# Mutating a minibinder against KhpA

The target is the RNA-binding protein KhpA from an unclassified Elusimicrobiota bacterium, or possibly one domain of it.

Target sequence: MKDVLMYIIGSLVENPQAVKVGVAEDGDVVRFKLEVASSDRGKVIGKEGRVVKSIRTVLQTAAARQNKKVYLDID

Starting binder: SELARAQDAEMQHKVTTAFSKPLIKRVKRDGKAGKVPPETAKYIHDVLVEDYRRERPLLAEVKAKVEALQ

The predicted pose of the binder on its target:
Amino acid sequence: MKDVLMYIIGSLVENPQAVKVGVAEDGDVVRFKLEVASSDRGKVIGKEGRVVKSIRTVLQTAAARQNKKVYLDID
Amino acid sequence: SELARAQDAEMQHKVTTAFSKPLIKRVKRDGKAGKVPPETAKYIHDVLVEDYRRERPLLAEVKAKVEALQ
Repeated sequence: MKDVLMYIIGSLVENPQAVKVGVAEDGDVVRFKLEVASSDRGKVIGKEGRVVKSIRTVLQTAAARQNKKVYLDID
Repeated sequence: SELARAQDAEMQHKVTTAFSKPLIKRVKRDGKAGKVPPETAKYIHDVLVEDYRRERPLLAEVKAKVEALQ
């Protein structure tokens, strides 16, 4: 699940070295907290949040394969 | 309005579908080039393909709804 997120973020950002991912797992629930360079935030969020919503859809697909729920927060 | 909501949903599904397709090609290429471990590349590829396959019919459905409301 984290591998999918990191691959996607690496394809979107210009500064991969500033990317930080926190993970908290409680039972069936996995929570990601993503930090990116301030100049990359717009690339991850996209117009009207359409990119981050697309990222969440992909993560939800990955989570369903393991019978889990996933949440993604952009710091 | 119902049309405005359907048009917004259409745009989101267009972006989501277009989001996954180039990543499917890229992860396959990166796996062959050794930039991503083969098992990891296969896992990411399979997730992206499954997401793409789920999204395509949703886009078609919302496109038909937008057309019907016009």

Every structure and outcome here is a computed view of the interface, not a laboratory measurement.

## The polar contacts and target Tyr7

The first mutant is Q12F+R54E. Binder Gln12, on helix 1, hydrogen-bonds to the backbone of target Arg50 and lies against Arg50 and Lys53. Binder Arg54, on helix 2, hydrogen-bonds to target Thr61. The pair ranks far worse than the starting design, which remains the current lead. No reliable complex emerges. Losing either hydrogen bond could matter, but the two mutations cannot be separated.

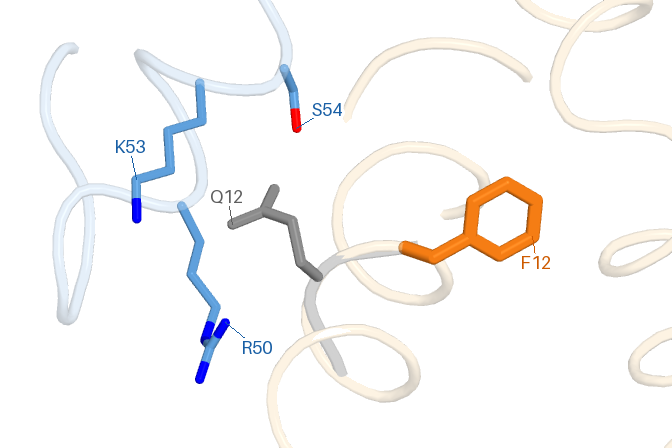
Q12F overlaid on the earlier pose by target Arg50, Lys53 and Ser54, with the old side chain gray, the new orange and target residues blue. The close-ups each come from a single predicted structure, whose polar contacts are dashed; the description keeps to bonds found in a majority of the models.

In T17I+V27I, binder Thr17 has no consistent partner, while Val27 rests against target Tyr7 and hydrogen-bonds to it through the backbone. The calculation favors this mutant, and it becomes the current lead. Both isoleucines behave like their predecessors; elsewhere, binder Gln12 gains a hydrogen bond to target Arg50, and binder Phe19 loses target Val58. Snugger packing or a steadier helix might explain the gain, though neither mutation can claim it alone.

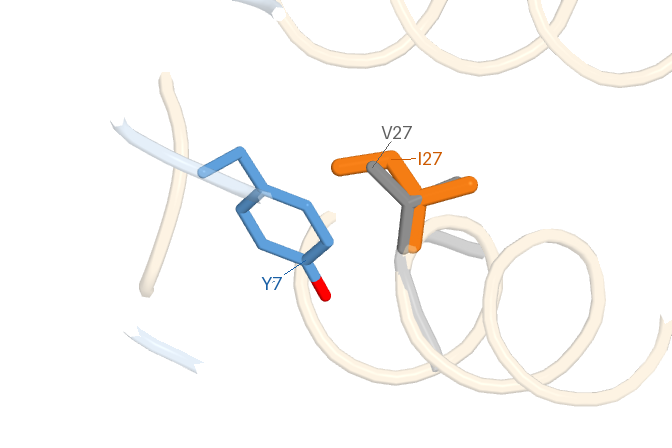
V27I beside target Tyr7.

E55Q removes the charge from a helix 2 glutamate lying against target Thr57. It is predicted to be tolerated, without gain, and is not kept. Gln55 only grazes that threonine, while binder Asp51 picks up a hydrogen bond to it. The charge seems dispensable.

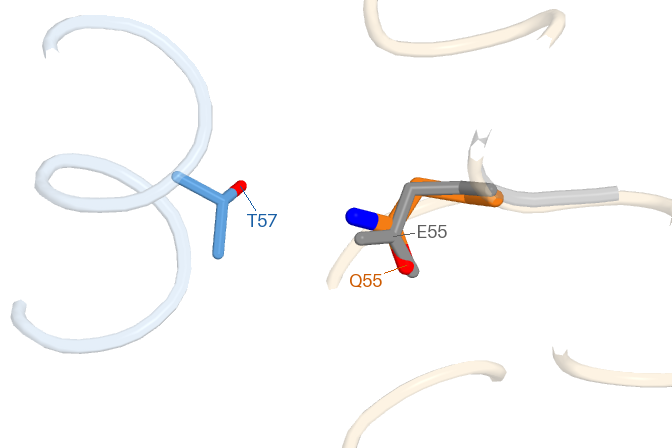
E55Q beside target Thr57.

V15M+D30G alters binder Val15, which leans on target Arg50, and binder Asp30, which both contacts and hydrogen-bonds to target Tyr7. The calculation strongly disfavors the pair and cannot place the binder with confidence. Glycine would remove the side chain that meets the tyrosine and could loosen helix 1, although this mutant does not isolate its effect.

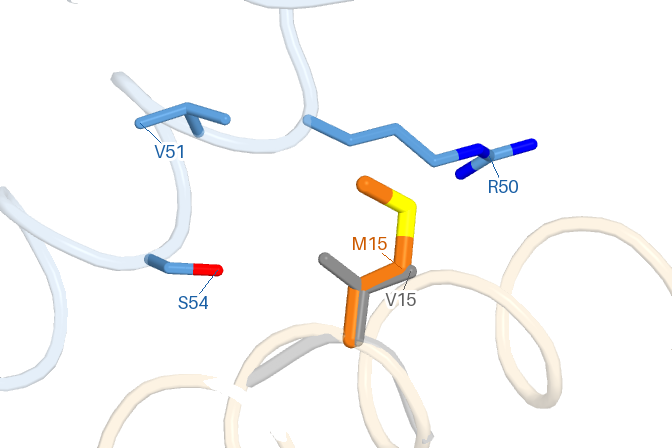
V15M overlaid on the earlier pose, with target Arg50, Val51 and Ser54.

D8A+D51N neutralizes two acids. Binder Asp8 forms a salt bridge with target Arg50 but sits near the like-charged Glu48; binder Asp51 contacts target Thr57, Val58 and Thr61, hydrogen-bonding to the last. The mutant ranks level with the current lead, which stays. Ala8 makes no lasting contact, and binder Gln12 loses its added hydrogen bond. Asn51 keeps the aspartate's contacts and adds a bond to the backbone of target Thr57, so losses and gains may cancel.

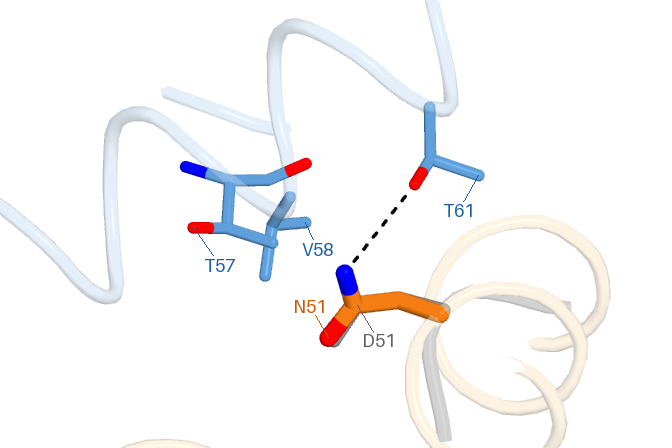
D51N among target Thr57, Val58 and Thr61.

D8N+E55L changes the same salt-bridging aspartate, along with the glutamate on target Thr57. This mutant is predicted to bind more weakly. Asn8 hydrogen-bonds to target Arg50, binder Gln12 again loses its added bond, and Leu55 finds no stable partner. Since alanine at position 8 passes in another pairing, I suspect the leucine, which may suit this polar edge poorly.

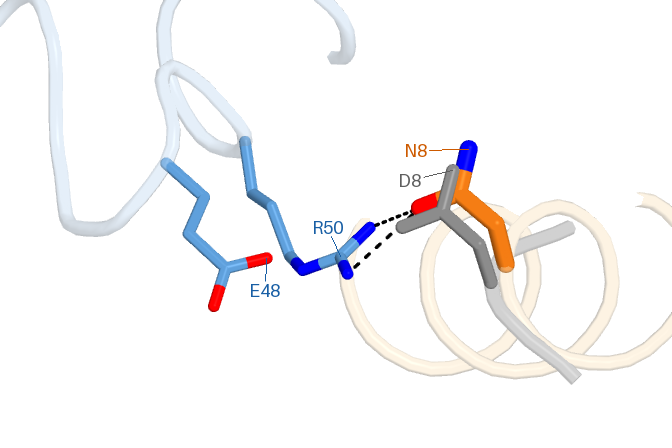
D8N near target Glu48 and Arg50.

## The hydrophobic middle and its borders

L23F+E55F introduces two aromatic rings. Binder Leu23 only brushes target Tyr7, Ile8 and Ser11, and binder Glu55 rests on target Thr57. The result ranks worse. Yet Phe23 settles against all three neighbors plus target Leu12, Phe55 retains the threonine contact, and hydrogen bonds appear elsewhere. Binder Thr16 does lose its packing against target Ser54, but the contacts do not readily explain the decline.

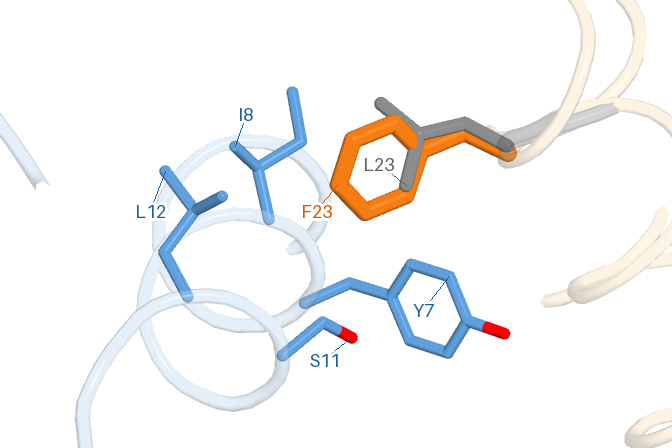
L23F with target Tyr7, Ile8, Ser11 and Leu12.

I44K replaces a helix 2 isoleucine nestled against target Asp3, Val4 and Tyr7. The mutation is predicted to be severely damaging. No dependable pose remains, probably because a charge is costly against the valine and the aromatic ring, even with an aspartate nearby.

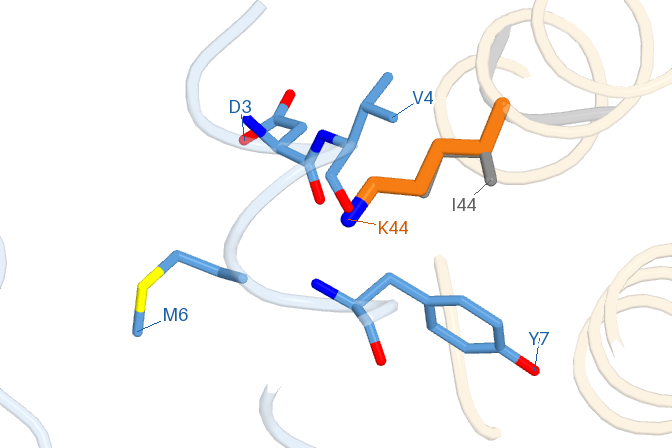
I44K overlaid on the earlier pose, with target Asp3, Val4, Met6 and Tyr7.

D30Y+I44F enlarges that same isoleucine and the aspartate that hydrogen-bonds to target Tyr7. It ranks far worse than the current lead. Tyr30 scarcely reaches target Asp3, Val4 and Tyr7, while binder Phe44 lands on a different patch, target Val58, Thr61 and Ala62. Binder Arg26, Thr40 and Tyr43 also lose contacts. The rings apparently do not fit the original arrangement, and the binder shifts.

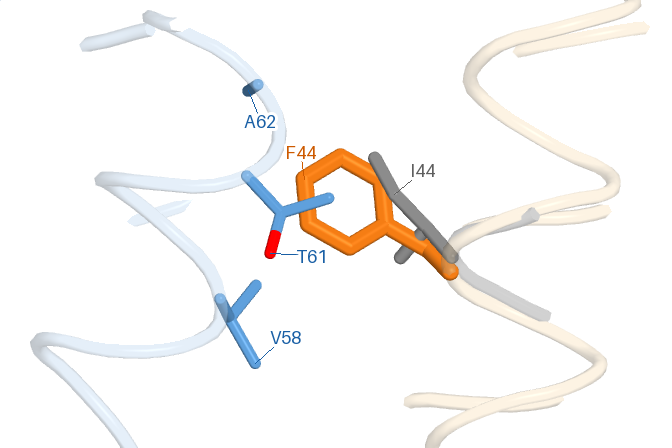
I44F by target Val58, Thr61 and Ala62, with the old binder overlaid on the new pose.

In M11E+V47I, binder Met11 lies along target Arg50, and binder Val47 meets target Val4, Thr61 and Ala62. The calculation is indifferent, so neither mutation is carried forward. Glu11 touches the arginine without forming a salt bridge, and Ile47 extends the valine's contacts to target Arg65. Both sites seem to have some latitude.

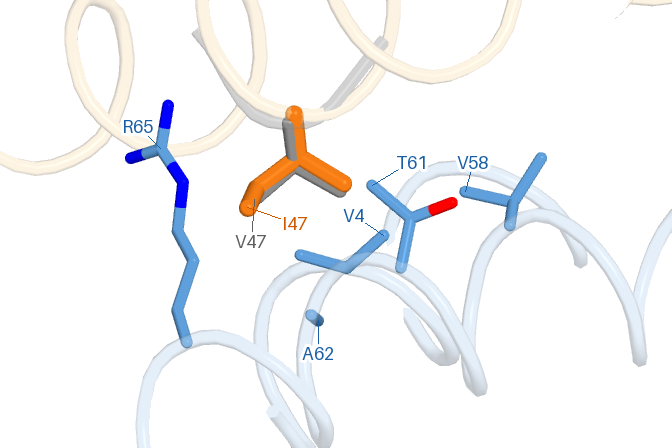
V47I with target Val4, Val58, Thr61, Ala62 and Arg65.

V15M+R26N changes the valine on target Arg50 together with binder Arg26, which lies across target Tyr7 and Ser11 and makes a backbone hydrogen bond to the tyrosine. Predicted binding is about the same, and the current lead stands. Met15 keeps its arginine contact, Asn26 keeps only the backbone bond, and binder Leu23 closes in on target Tyr7. Tolerance of methionine here points to D30G as the likelier culprit in V15M+D30G.

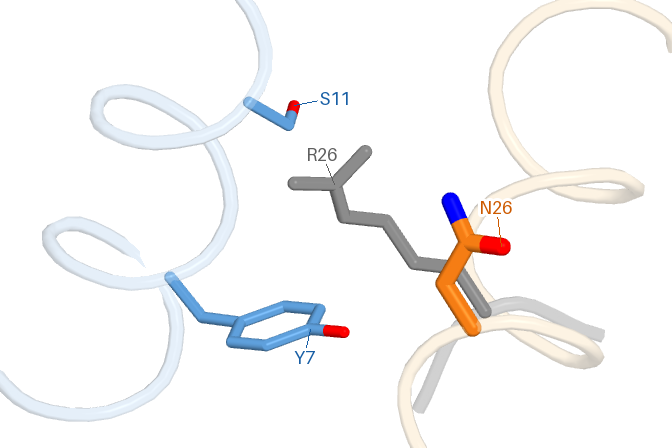
R26N beside target Tyr7 and Ser11.

## Around target Val58 and Thr61

D51T substitutes the binder aspartate that spans target Thr57, Val58 and Thr61 and hydrogen-bonds to Thr61. This mutant is predicted to bind more tightly and becomes the current lead. Thr51 gives up target Thr57 but keeps the hydrogen bond and the contact with target Val58. Threonine plausibly suits this mixed surface, offering a hydroxyl to one neighbor and a methyl to the other. Removing the charge may not be the whole story, since asparagine brings no gain alongside D8A.

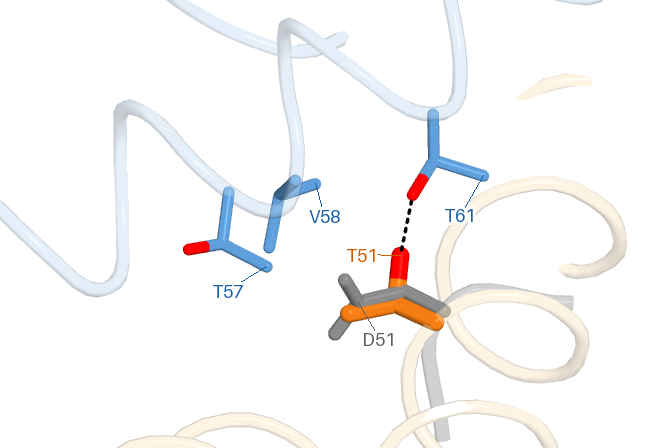
D51T among target Thr57, Val58 and Thr61.

K35T+R54Q involves binder Lys35, a loop residue with no regular target contact, and binder Arg54, which now only skims target Thr61. The ranking hardly moves, and the pair is dropped. Thr35 and Gln54 are just as detached, suggesting that both positions are peripheral.

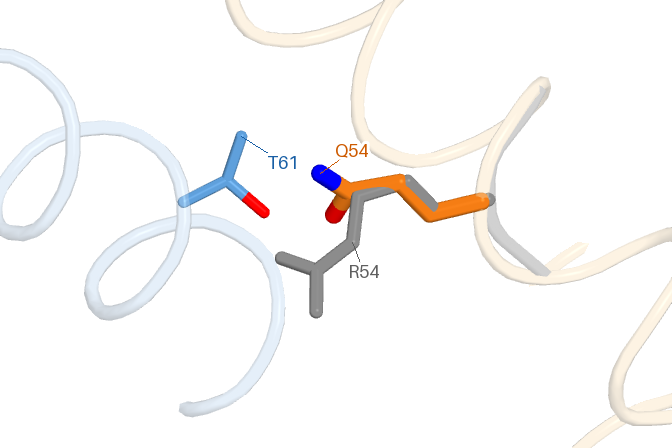
R54Q near target Thr61.

V15Y+V47I enlarges two binder valines, the first on target Arg50 and the second on target Val4, Thr61 and Ala62. The combination is predicted to be tolerated, without displacing the current lead. Tyr15 adds target Val51, binder Ile47 trades target Val4 for Arg65, and binder Met11 lets go of target Arg50. The extra bulk seems mostly to redistribute the packing.

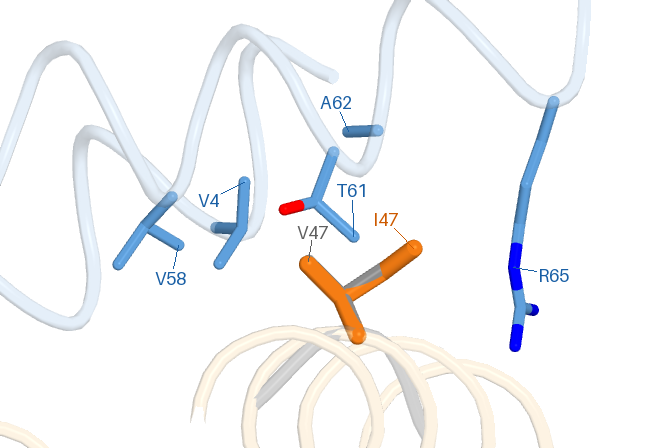
V47I amid target Val4, Val58, Thr61, Ala62 and Arg65.

## The target's N-terminus and the Arg50 helix

Y43K replaces a helix 2 tyrosine that hydrogen-bonds to the backbone of target Met1 and leans on Val4. It ranks about the same and is not adopted. Lys43 forms a salt bridge with target Asp3, which binder Ile44 ceases to touch. One polar interaction may be standing in for another.

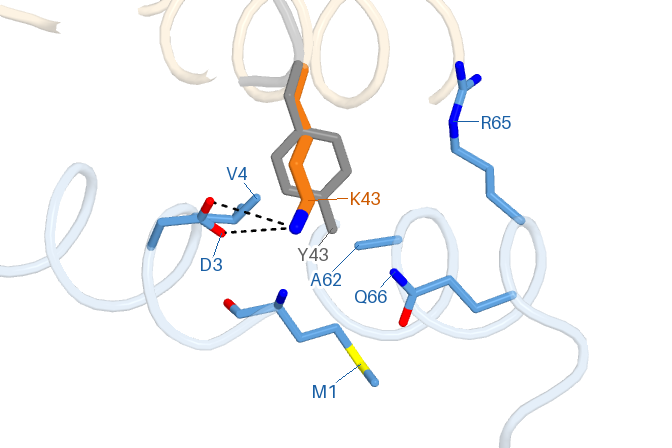
Y43K with target Met1, Asp3, Val4 and their neighbors.

Y43Q puts a neutral amide in place of the same ring beside target Met1 and Val4. The calculation has no preference, leaving the current lead in place. Gln43 makes only glancing contact with target Met1, Asp3 and Gln66, while binder Val47 gains target Val58. Position 43 apparently needs neither the ring nor a salt bridge.

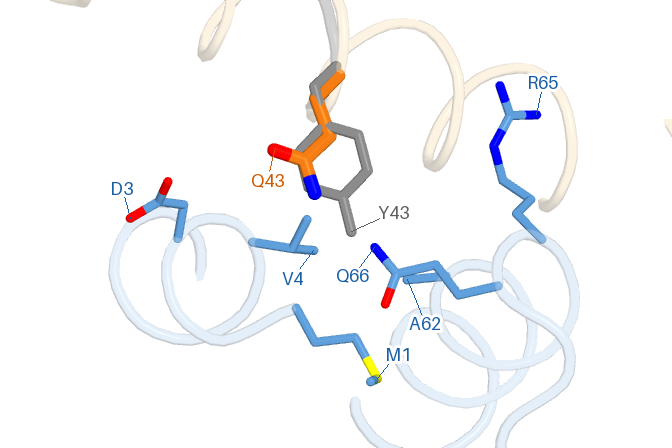
Y43Q with target Met1, Asp3, Gln66 and their neighbors.

I44V trims one carbon from the isoleucine on target Asp3, Val4 and Tyr7. The change is predicted to be neutral and is not retained. Val44 loses the aspartate but holds the other two. Set beside the lysine mutant, this suggests that aliphatic packing against target Val4 and Tyr7 is what counts.

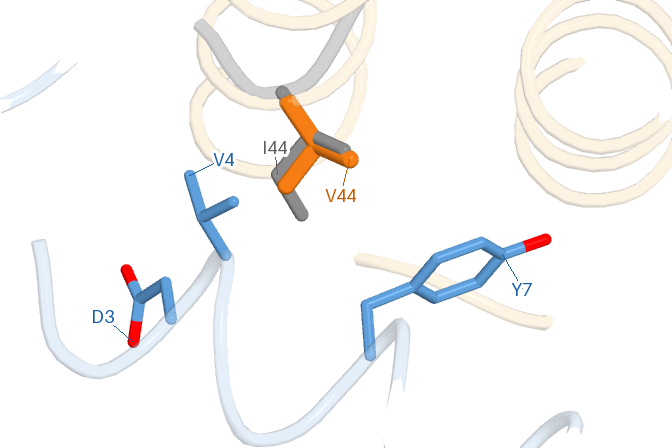
I44V against target Asp3, Val4 and Tyr7.

M11E, now alone, replaces the methionine lying along target Arg50. It ranks alongside the current lead, which is unchanged. Glu11 again rests on the arginine with no salt bridge, so a nearby opposite charge need not bring an advantage.

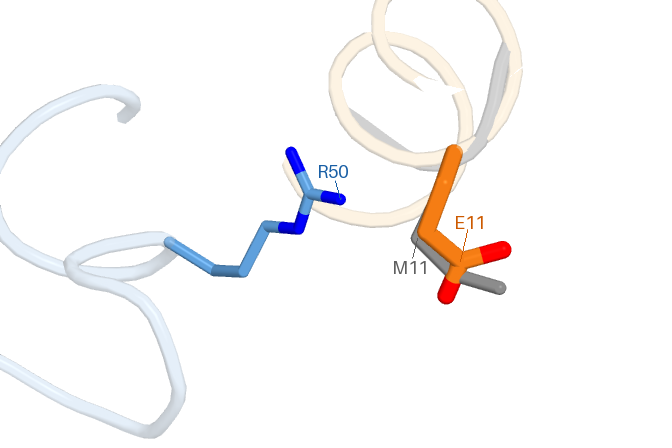
M11E beside target Arg50.

V47F+T51V changes the binder valine on target Val4, Thr61 and Ala62, and the binder threonine that touches target Val58 and hydrogen-bonds to Thr61. The pair is disfavored by the calculation. Phe47 exchanges target Val4 for Arg65, and binder Val51 contacts target Val58 and Thr61 without the hydrogen bond. Binder Thr16 and Ile44 lose some packing, though Asp8 and Arg54 gain hydrogen bonds. Isoleucine at position 47 makes the same exchange at no evident cost, so the ring's bulk or the missing hydroxyl is the likelier cause.

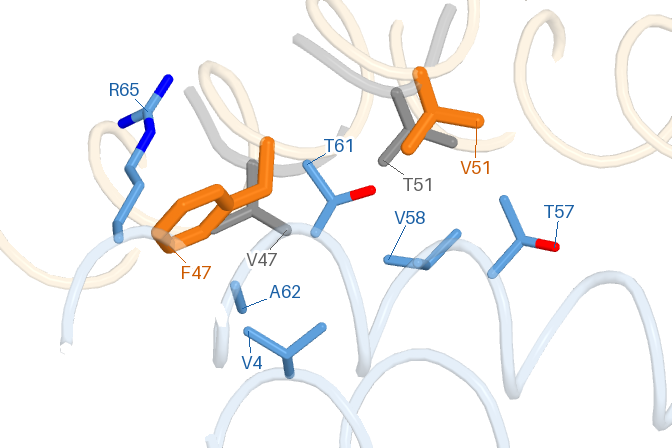
V47F+T51V with target Val4, Thr57, Val58, Thr61, Ala62 and Arg65.

## The interface as a whole

The best design carries T17I+V27I+D51T. It ranks far better than the start, and its interface is predicted with confidence.

Final binder: SELARAQDAEMQHKVTIAFSKPLIKRIKRDGKAGKVPPETAKYIHDVLVETYRRERPLLAEVKAKVEALQ

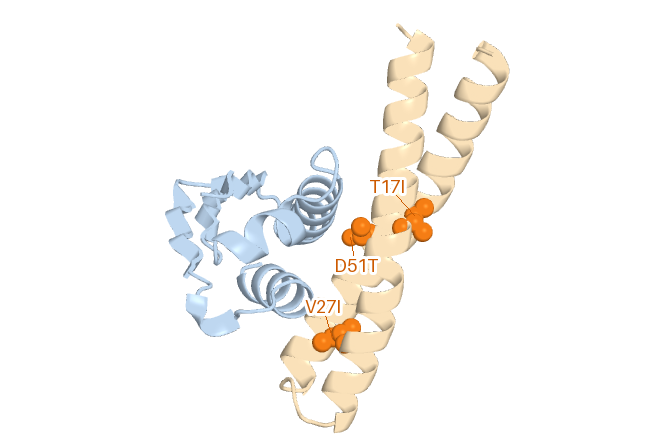
The final complex, with the target pale blue, the binder pale orange and the side chains changed by T17I+V27I+D51T as orange spheres.

The predictions favor a hydrophobic center, with binder Phe19 against target Ile8, Leu12, Ile55 and Val58, and binder Leu48 also on that valine, although neither position is varied here. Binder positions 44 and 47 suit valine or isoleucine. Target Tyr7 is enclosed by binder Arg26, Ile27, Asp30, Val36 and Ile44, with Ile27 favored jointly with Ile17. At binder position 51 the preference is threonine, which can both pack against target Val58 and hydrogen-bond to Thr61. Binder Gln12 and Thr16 supply the hydrogen bonds around target Arg50 and Ser54.

Binder positions 11, 15, 26 and 43 accept quite different side chains with little computed effect. The clearest thing to avoid is lysine at position 44. On the weaker evidence of paired mutations, the predictions also discourage replacing Gln12 or Asp30, crowding the center with new aromatic rings, and making position 55 hydrophobic. They favor a good fit of size and polarity over additional contacts alone.